Mutating a minibinder against a phage tail tube assembly chaperone

The starting design was a 78-residue minibinder of three helices, set against a phage tail tube assembly chaperone from Pediococcus acidilactici. All structures and binding outcomes here were predicted by a model, and none was measured in an experiment.

Target sequence: MQMKIKSLGMKKAVKVKENIHNQNLIMETQLALLKMQDDTSDEMTMVEEIESQLKLTKQVIDFIKTILKLDDKKVKQIEEDLSFDDLADVVSEIILRFQGATDEDIEKVKEEQKKIAKENQDPLEEKSDSEKSE

Starting binder sequence: SDEYAIEIVKEGIEILEKVAEKNESDEELKRAVKEAIDAVPDIMEENDGENSELIAQGVIIRFLFALIRIRRRRRRRR

Backbone model:
Amino acid sequence: MQMKIKSLGMKKAVKVKENIHNQNLIMETQLALLKMQDDTSDEMTMVEEIESQLKLTKQVIDFIKTILKLDDKKVKQIEEDLSFDDLADVVSEIILRFQGATDEDIEKVKEEQKKIAKENQDPLEEKSDSEKSE
Amino acid sequence: SDEYAIEIVKEGIEILEKVAEKNESDEELKRAVKEAIDAVPDIMEENDGENSELIAQGVIIRFLFALIRIRRRRRRRR
């Protein structure tokens, strides 16, 4: 299949083969996310959370690089320009498009995420930086 | 309908329920988890006959990433 992820600044589509290798990359990435969340708790130390996030971020970037056949220059640009939330959007889009999602399906995912984010915004939103527990 | 996508949604929901149970005192986290779980039936209804399982999977997977930021925000307040 041909895949082009606009949020990565791709000008040309790349061929992504529907082979076992790419299927395994997708499953491994989803499993890593599921396991990370299953293992995470309120009792984790700050170091443990940082290590867990760094591990997931590295795996996500390796996934994007491998499945889209990006060179090291593009990977460095991604690391410098994109936030973690941007990476999450990219990963979700790649996985969905590989599974046959259309542009309309991708837009519906964005719409549903926006609804969830809006509904979880407190009208008097807590100011996390202005309130110290110590 | 994609059986794999459905399995990912089911596993994701189970994990989200566990996250809420493990963080019983965090009302912001519990509210966010509830909204994400409740969105799945709405997605399936609104998108019936179109890739609804893929859309639900996308929402669940994306929300699992978002949980990292929600937890970090709570940690900073403490």

The binder's third helix supplied most of the interface. Its Phe65 sat in a hydrophobic pocket formed by target Leu33, Leu56, Val60, Phe84, Ala88 and Val91, and several of its arginines paired with acidic target side chains. The first helix lay along the target from Met27 to Asp38, while the second faced the stretch from Glu112 to Asn120. Each candidate was made from the best design so far, the incumbent, and compared with it. Mutated residues always belonged to the binder, and the partners named for them to the target.

The first candidate changed Ile8 to Glu and Leu54 to Met. Ile8 had rested against target Gln30, and Leu54 against Gln99 and Ala101. The pair came out behind in the prediction. Methionine kept the old contacts and added target Gly100, but glutamate only grazed Gln30, and binder Tyr4 lost its packing nearby. A loosened first helix may have been the cost.

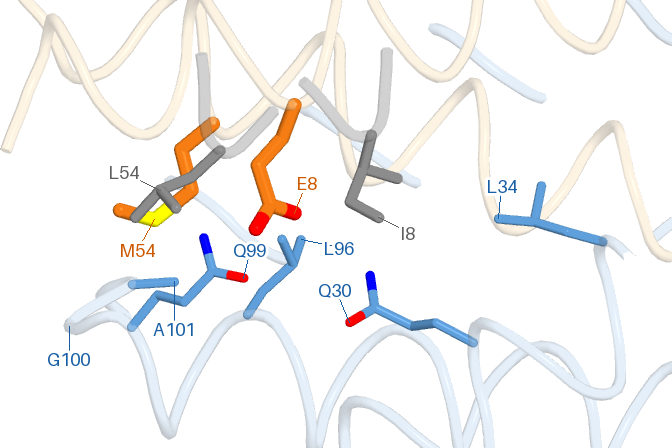
Leu54 to Met and Ile8 to Glu near target Gln30, Gln99 and Ala101, with old side chains gray, new ones orange and target residues blue. Here and below, any dashes link polar atoms that lie close in one sampled model; the text goes by what most predictions agree on, which may be fewer bonds.

Next came Ala32 to Gln and Phe63 to His. The backbone of Ala32 had hydrogen-bonded to target Asn120, and Phe63 had leaned on Ile116. These mutations were predicted to impair binding. Glutamine packed against Asn120 without that bond, while histidine left Ile116 and only brushed Gln113. The more polar ring was probably a poorer partner for isoleucine.

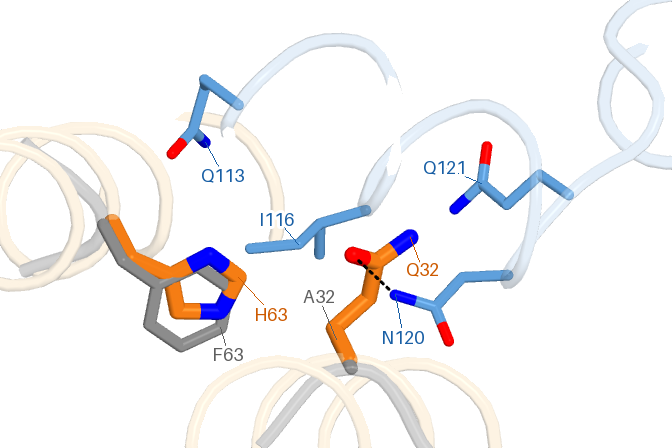
Ala32 to Gln and Phe63 to His, with target Gln113, Ile116 and Asn120.

The third candidate combined Glu28 to Met, Glu50 to Asp and Leu67 to Ala. Only Leu67 had held a steady contact, with target Gln37. By the model, this design was far less likely to bind. Met28 scarcely reached target Asn120, Asp50 found no partner, and alanine nearly lost Gln37. Shortening the leucine plausibly contributed, though the contacts did not explain so large a drop.

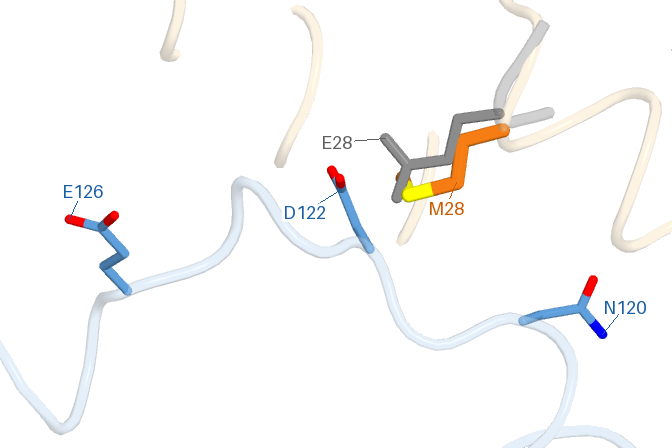
Glu28 to Met, with target Asn120, Asp122 and Glu126.

Gly12 to Leu, Ala36 to Ile and Arg78 to Phe followed. Gly12 had lightly touched target Leu34, as Ala36 had Ile116, while Arg78 had no steady partner. The candidate came out far behind in the prediction. Ile36 now packed against target Ile116 and Phe78 against Met46, but binder Tyr4 lost its hold on target Met27 and Gln30. Extra bulk at two small positions may have shifted the helices.

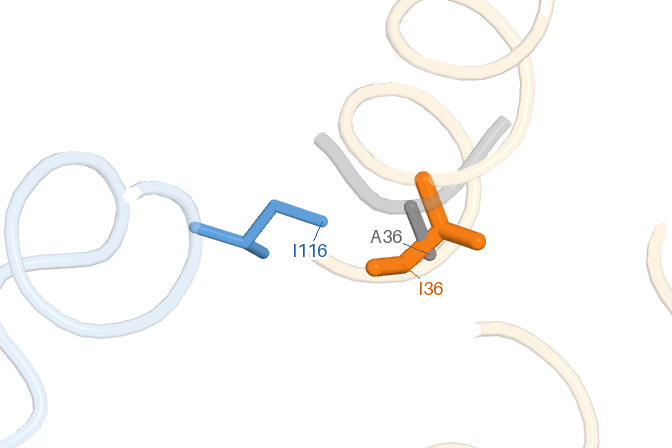
Ala36 to Ile beside target Ile116.

The fifth candidate changed Leu54 to His, Gln57 to Leu and Arg74 to Tyr. Leu54 had lain against target Gln99 and Ala101, Gln57 had hydrogen-bonded to Gln30 and Gln99, and Arg74 had formed a salt bridge with Asp42. The set was predicted to be very harmful. His54 bonded to the backbone of Gln99, Leu57 settled against Leu96, and Tyr74 had no lasting contact. A leucine side chain cannot form hydrogen bonds, so the broken link between the target glutamines was one likely cause.

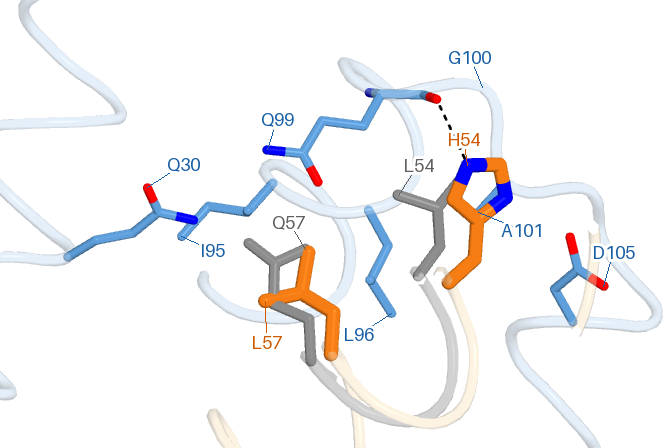
Leu54 to His and Gln57 to Leu, with target Gln30, Leu96, Gln99 and Ala101.

Asn23 to Phe was then paired with Glu35 to Asn. Asn23, in a loop, had skimmed target Ser41 and Asp42, while Glu35 had sat near the like charge of Glu119. This pair was predicted to improve binding and became part of the incumbent. The phenylalanine ring lay against Ser41 and Asp42, and Asn35 hydrogen-bonded to target Asn120. Fuller loop packing, relief of charge repulsion or both could have accounted for the gain.

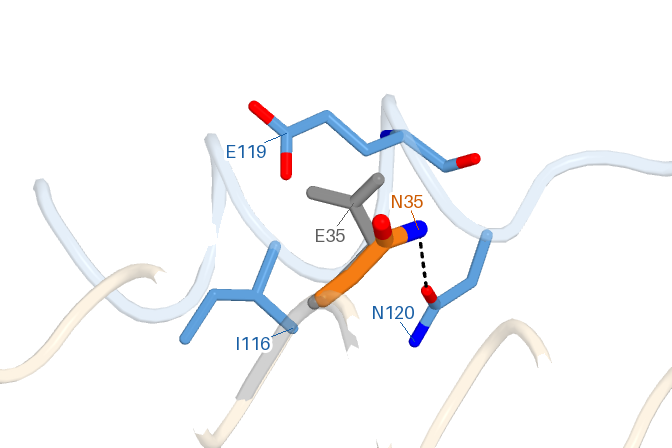
Glu35 to Asn, with target Ile116, Glu119 and Asn120.

On this new background came Leu64 to Phe and Phe65 to His. Leu64 had touched target Leu33, Leu34 and Gln37, and Phe65 had occupied the hydrophobic pocket. The model judged the candidate less likely to bind. Phe64 preserved the leucine's contacts, whereas His65 retained only target Leu33 and Ala88. The smaller, more polar ring probably filled the pocket poorly.

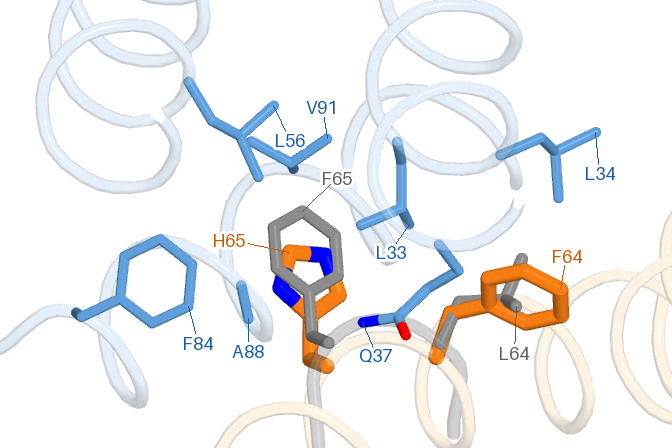
Phe65 to His and Leu64 to Phe, with target Leu33, Leu34, Phe84 and Ala88.

The eighth candidate carried Ile15 to Met, Phe23 to Thr and Asn51 to Tyr. Ile15 had contacted target Leu34, Gln37 and Asp38, Phe23 had covered Ser41 and Asp42, and Asn51 had hydrogen-bonded to Asp105. Together the mutations were predicted to be harmful. Met15 kept the same partners, Tyr51 touched Asp105 without the bond, and Thr23 made no steady contact. Giving up the recently gained loop packing was a plausible reason.

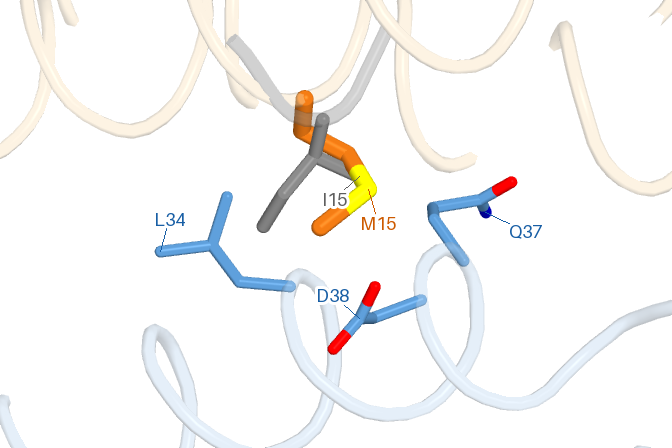
Ile15 to Met, with target Leu34, Gln37 and Asp38.

Lys18 to Ala and Phe65 to Ile were tried next. Lys18 had formed a salt bridge with target Asp38, and Phe65 had spanned the pocket. The prediction put this candidate far behind. The bridge disappeared, and isoleucine reached target Leu33, Phe84 and Ala88 but not Leu56, Val60 or Val91. The pocket seemed to need size as well as hydrophobicity, although the lost charge pair may have shared the blame.

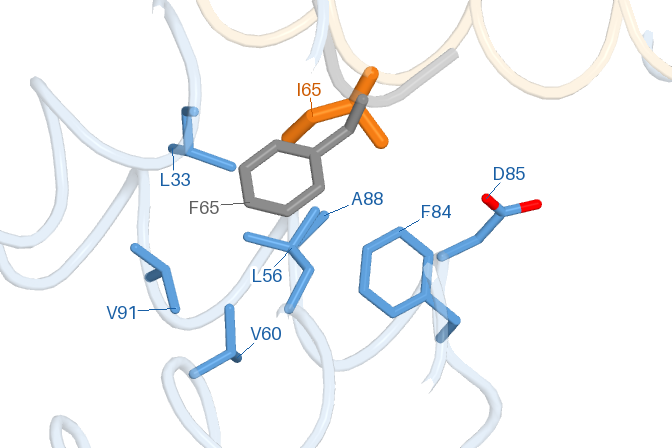
Phe65 to Ile among target Leu33, Leu56, Val60, Phe84, Ala88 and Val91.

The tenth candidate changed Ile8 to Asn, Asn47 to Gln and Asn51 to Tyr. Ile8 had rested on target Gln30, Asn47 had just reached Lys108, and Asn51 had bonded to Asp105. The combination was predicted to be harmless but no real gain, so the incumbent stayed. Gln47 hydrogen-bonded to Lys108, perhaps offsetting the faint contacts of Asn8 and Tyr51. Binder Tyr4 also let go of target Met27 and Gln30, suggesting that this loss alone had not caused the earlier setbacks.

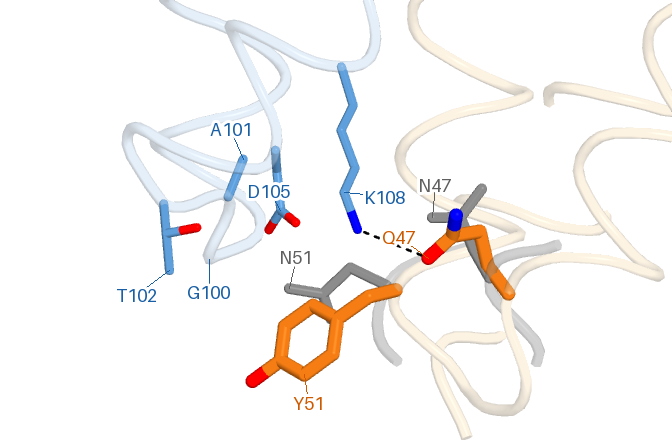
Asn51 to Tyr and Asn47 to Gln, with target Gly100, Asp105 and Lys108.

Ile15 to Val, Arg31 to Lys and Arg62 to Leu came together. Ile15 had touched target Leu34, Gln37 and Asp38, and Arg31 had grazed Glu119 and Asn120. Arg62 had lain across Ala88, Ser92 and Gln113, with a salt bridge to Asp89. This candidate came out ahead in the prediction, and all three mutations were carried forward. Val15 kept Gln37 and Asp38, Lys31 stayed peripheral, and Leu62 retained Ala88, Ser92 and Gln113 without the bridge. Compact nonpolar packing may have suited that patch better than a long charged chain, but no mutation was tested alone.

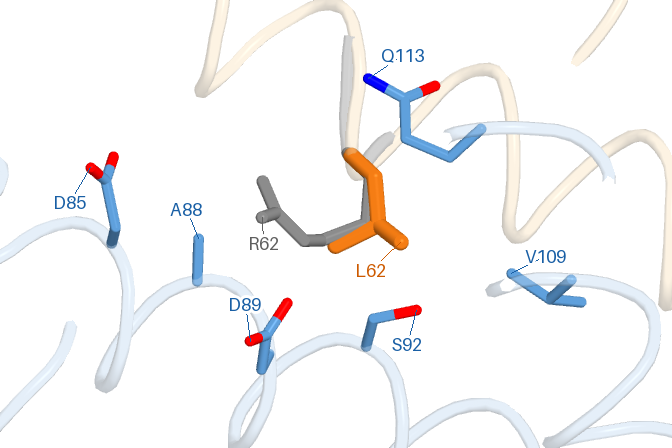
Arg62 to Leu, with target Ala88, Asp89, Ser92 and Gln113.

The twelfth candidate introduced Ala5 to Met, Lys18 to Arg and Arg76 to Ala. Of these, only Lys18 had held a steady partner, target Asp38. Predicted binding was about the same, and the mutations were not kept. Arg18 preserved the salt bridge, Met5 reached target Gln99, and Ala76 remained free. Either positive side chain appeared to serve opposite Asp38.

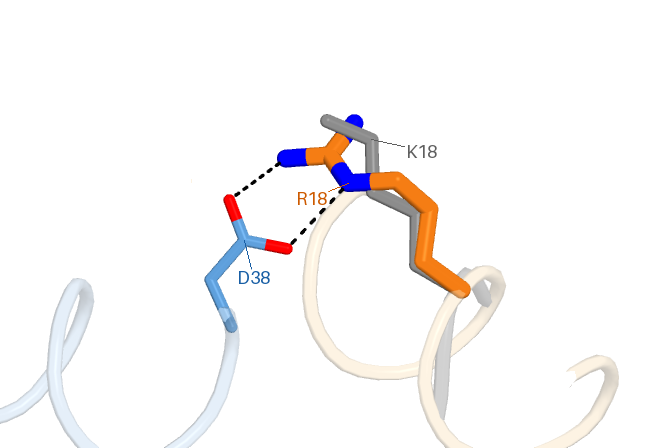
Lys18 to Arg beside target Asp38.

Next were Ile8 to Phe, Ala66 to Glu and Ile68 to Thr. Ile8 had contacted target Gln30, Ala66 had brushed Gln113, and Ile68 had nestled against Met36, Gln53 and Phe84. The changes were predicted to impair binding. Phe8 added target Leu34, and Thr68 gained a hydrogen bond to Gln37 but lost Phe84, while Glu66 sat near Asp85. Repulsion and thinner hydrophobic packing probably outweighed the additions.

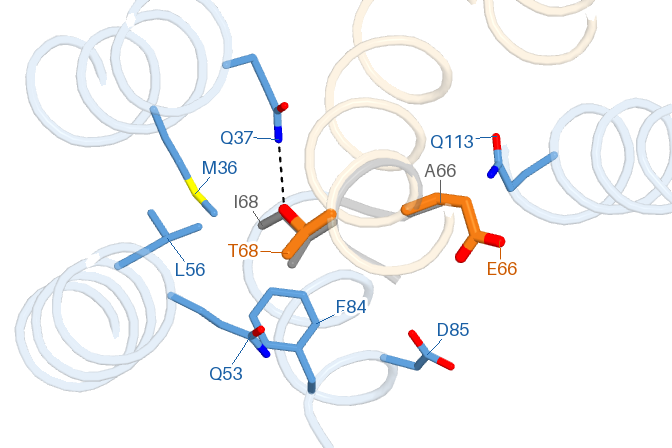
Ile68 to Thr and Ala66 to Glu, with target Met36, Gln37, Phe84 and Asp85.

The fourteenth candidate changed Val15 to Asn, Asn35 to Lys and Gln57 to Asn. Val15 had rested on target Gln37 and Asp38, Asn35 had bonded to Asn120, and Gln57 had linked Gln30 with Gln99. By the model, binding became far less likely. Asn15 hydrogen-bonded to Asp38 and the backbone of Leu34, and Lys35 to the backbone of Glu119, but binder Lys18 lost its salt bridge. Asn57 made only glancing contacts, apparently too short to link the glutamines despite keeping an amide.

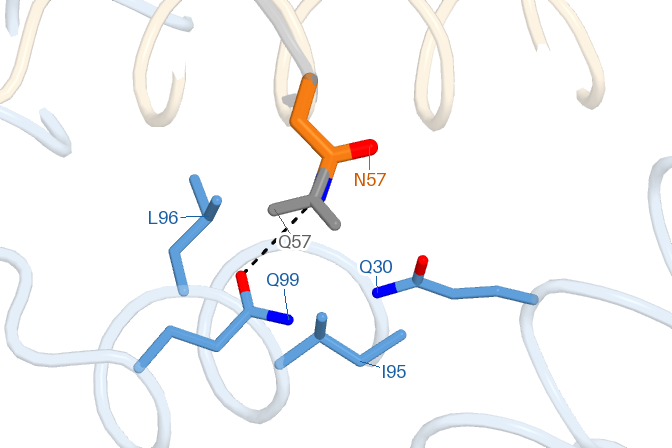
Gln57 to Asn, with target Gln30, Ile95, Leu96 and Gln99.

Another candidate joined Lys18 to Arg with Pro41 to Ile and Gln57 to Glu. Lys18 had paired with target Asp38, Pro41 had no steady contact, and Gln57 had bonded to Gln30 and Gln99. It came out about level in the prediction, leaving the incumbent in place. Arg18 kept the bridge, Ile41 stayed off the target, and Glu57 held the hydrogen bonds while adding Leu96. Since glutamate matches glutamine in length, reach and hydrogen bonding seemed to be what position 57 required.

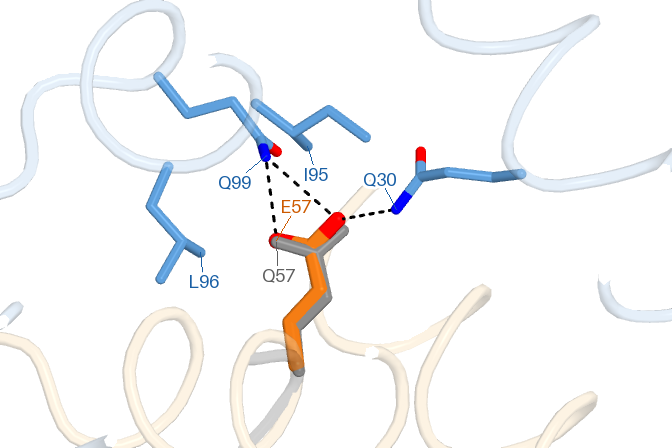
Gln57 to Glu, with target Gln30, Ile95, Leu96 and Gln99.

The sixteenth candidate carried Lys22 to Arg, Leu62 to His and Arg71 to Thr. Lys22 had bonded to the target backbone at Asp38 and Thr40, Leu62 had touched Ala88, Ser92 and Gln113, and Arg71 had bonded to Gln37 and Thr40. This set was predicted to be harmful. Arg22 added a salt bridge to Asp38, His62 traded Ala88 for hydrogen bonds to Asp89 and Ser92, and Thr71 merely rested on Thr40. The new polar contacts apparently did not repay the lost packing and the lost bonds of Arg71.

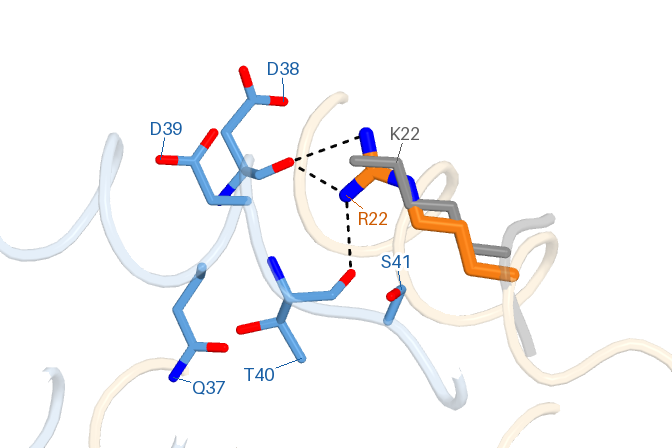
Lys22 to Arg, with target Asp38, Thr40 and Ser41.

Glu46 to Asn, Phe65 to Asp and Arg71 to Ser followed. Glu46 had sat near the like charge of target Glu112, Phe65 in the pocket, and Arg71 against Gln37 and Thr40. The mutations were predicted to impair binding severely. Asn46 and Ser71 barely reached the target. Asp65 touched Met36, Phe84 and Ala88 but left much of the pocket and approached Asp85. A negative charge in that setting probably overwhelmed any relief at position 46.

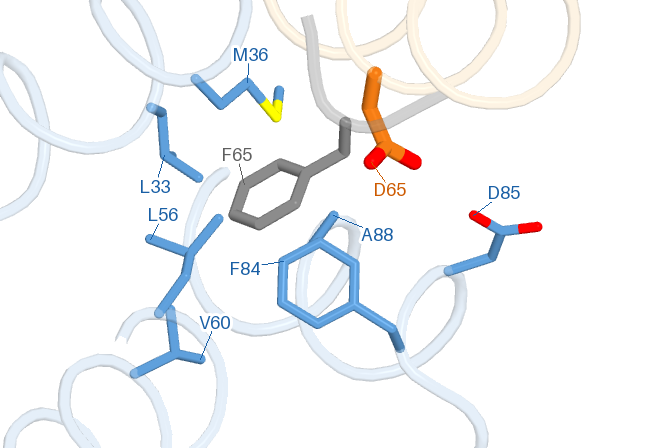
Phe65 to Asp, with target Leu33, Met36, Phe84, Asp85 and Ala88.

The eighteenth candidate changed Lys31 to Ala and Ile70 to Arg. The old residues had only skimmed target Asn120 and Asp122, respectively. The pair came out behind in the prediction. Ala31 still grazed Asn120, and Arg70 found no steady partner. Nearby, binder Ala32 lost its backbone bond to target Asn120, and binder Leu67 its packing against target Gln37. The effect may have been indirect, since the mutated residues' own contacts did not explain it.

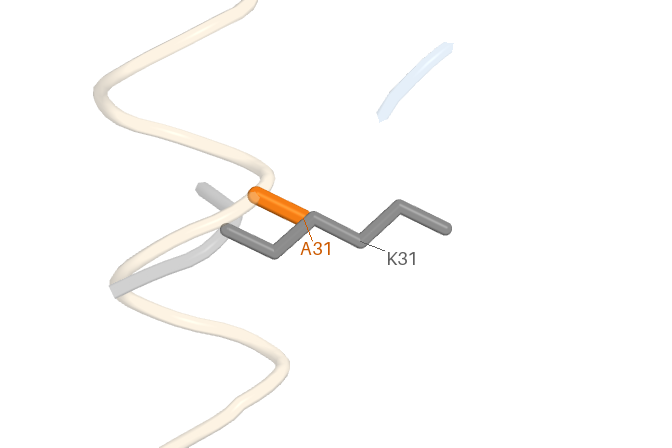
Lys31 to Ala, with no target residue close enough to be drawn.

The best design overall was therefore the eleventh candidate, carrying Ile15 to Val, Asn23 to Phe, Arg31 to Lys, Glu35 to Asn and Arg62 to Leu. It came out ahead of the starting design in the prediction, and its interface was modelled with confidence.

Final binder sequence: SDEYAIEIVKEGIEVLEKVAEKFESDEELKKAVKNAIDAVPDIMEENDGENSELIAQGVIILFLFALIRIRRRRRRRR

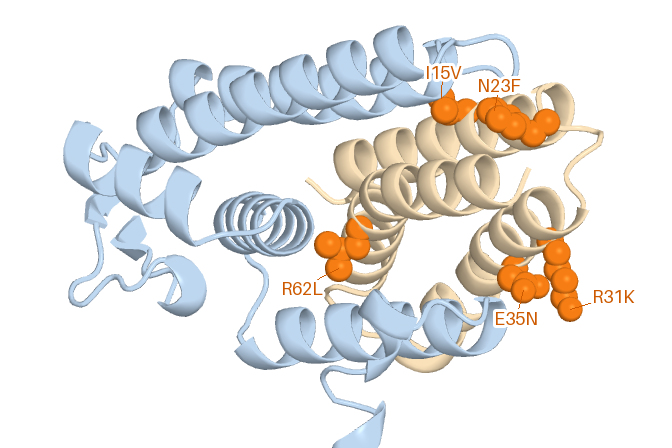
The final complex, with the target pale blue, the binder pale orange and side chains that differ from the start as orange spheres.

Because mutations always came in groups, the preferences of single positions remained inferences. The predictions favored a third helix with a large nonpolar ring at binder position 65, supported by hydrophobic Leu62, Phe63, Leu67 and Ile68. They favored glutamine or glutamate at position 57 to link target Gln30 and Gln99, and arginine at 71 to reach target Gln37 and Thr40. Around this core, they favored a compact nonpolar residue at 15, a positive charge at 18 opposite target Asp38, phenylalanine at 23 against the target loop, and a neutral amide at 35 beside target Glu119 and Asn120. They weighed against shrinking or charging position 65, shortening position 57 or making it nonpolar, enlarging positions 12 and 36 together, and placing acidic side chains near target Asp85.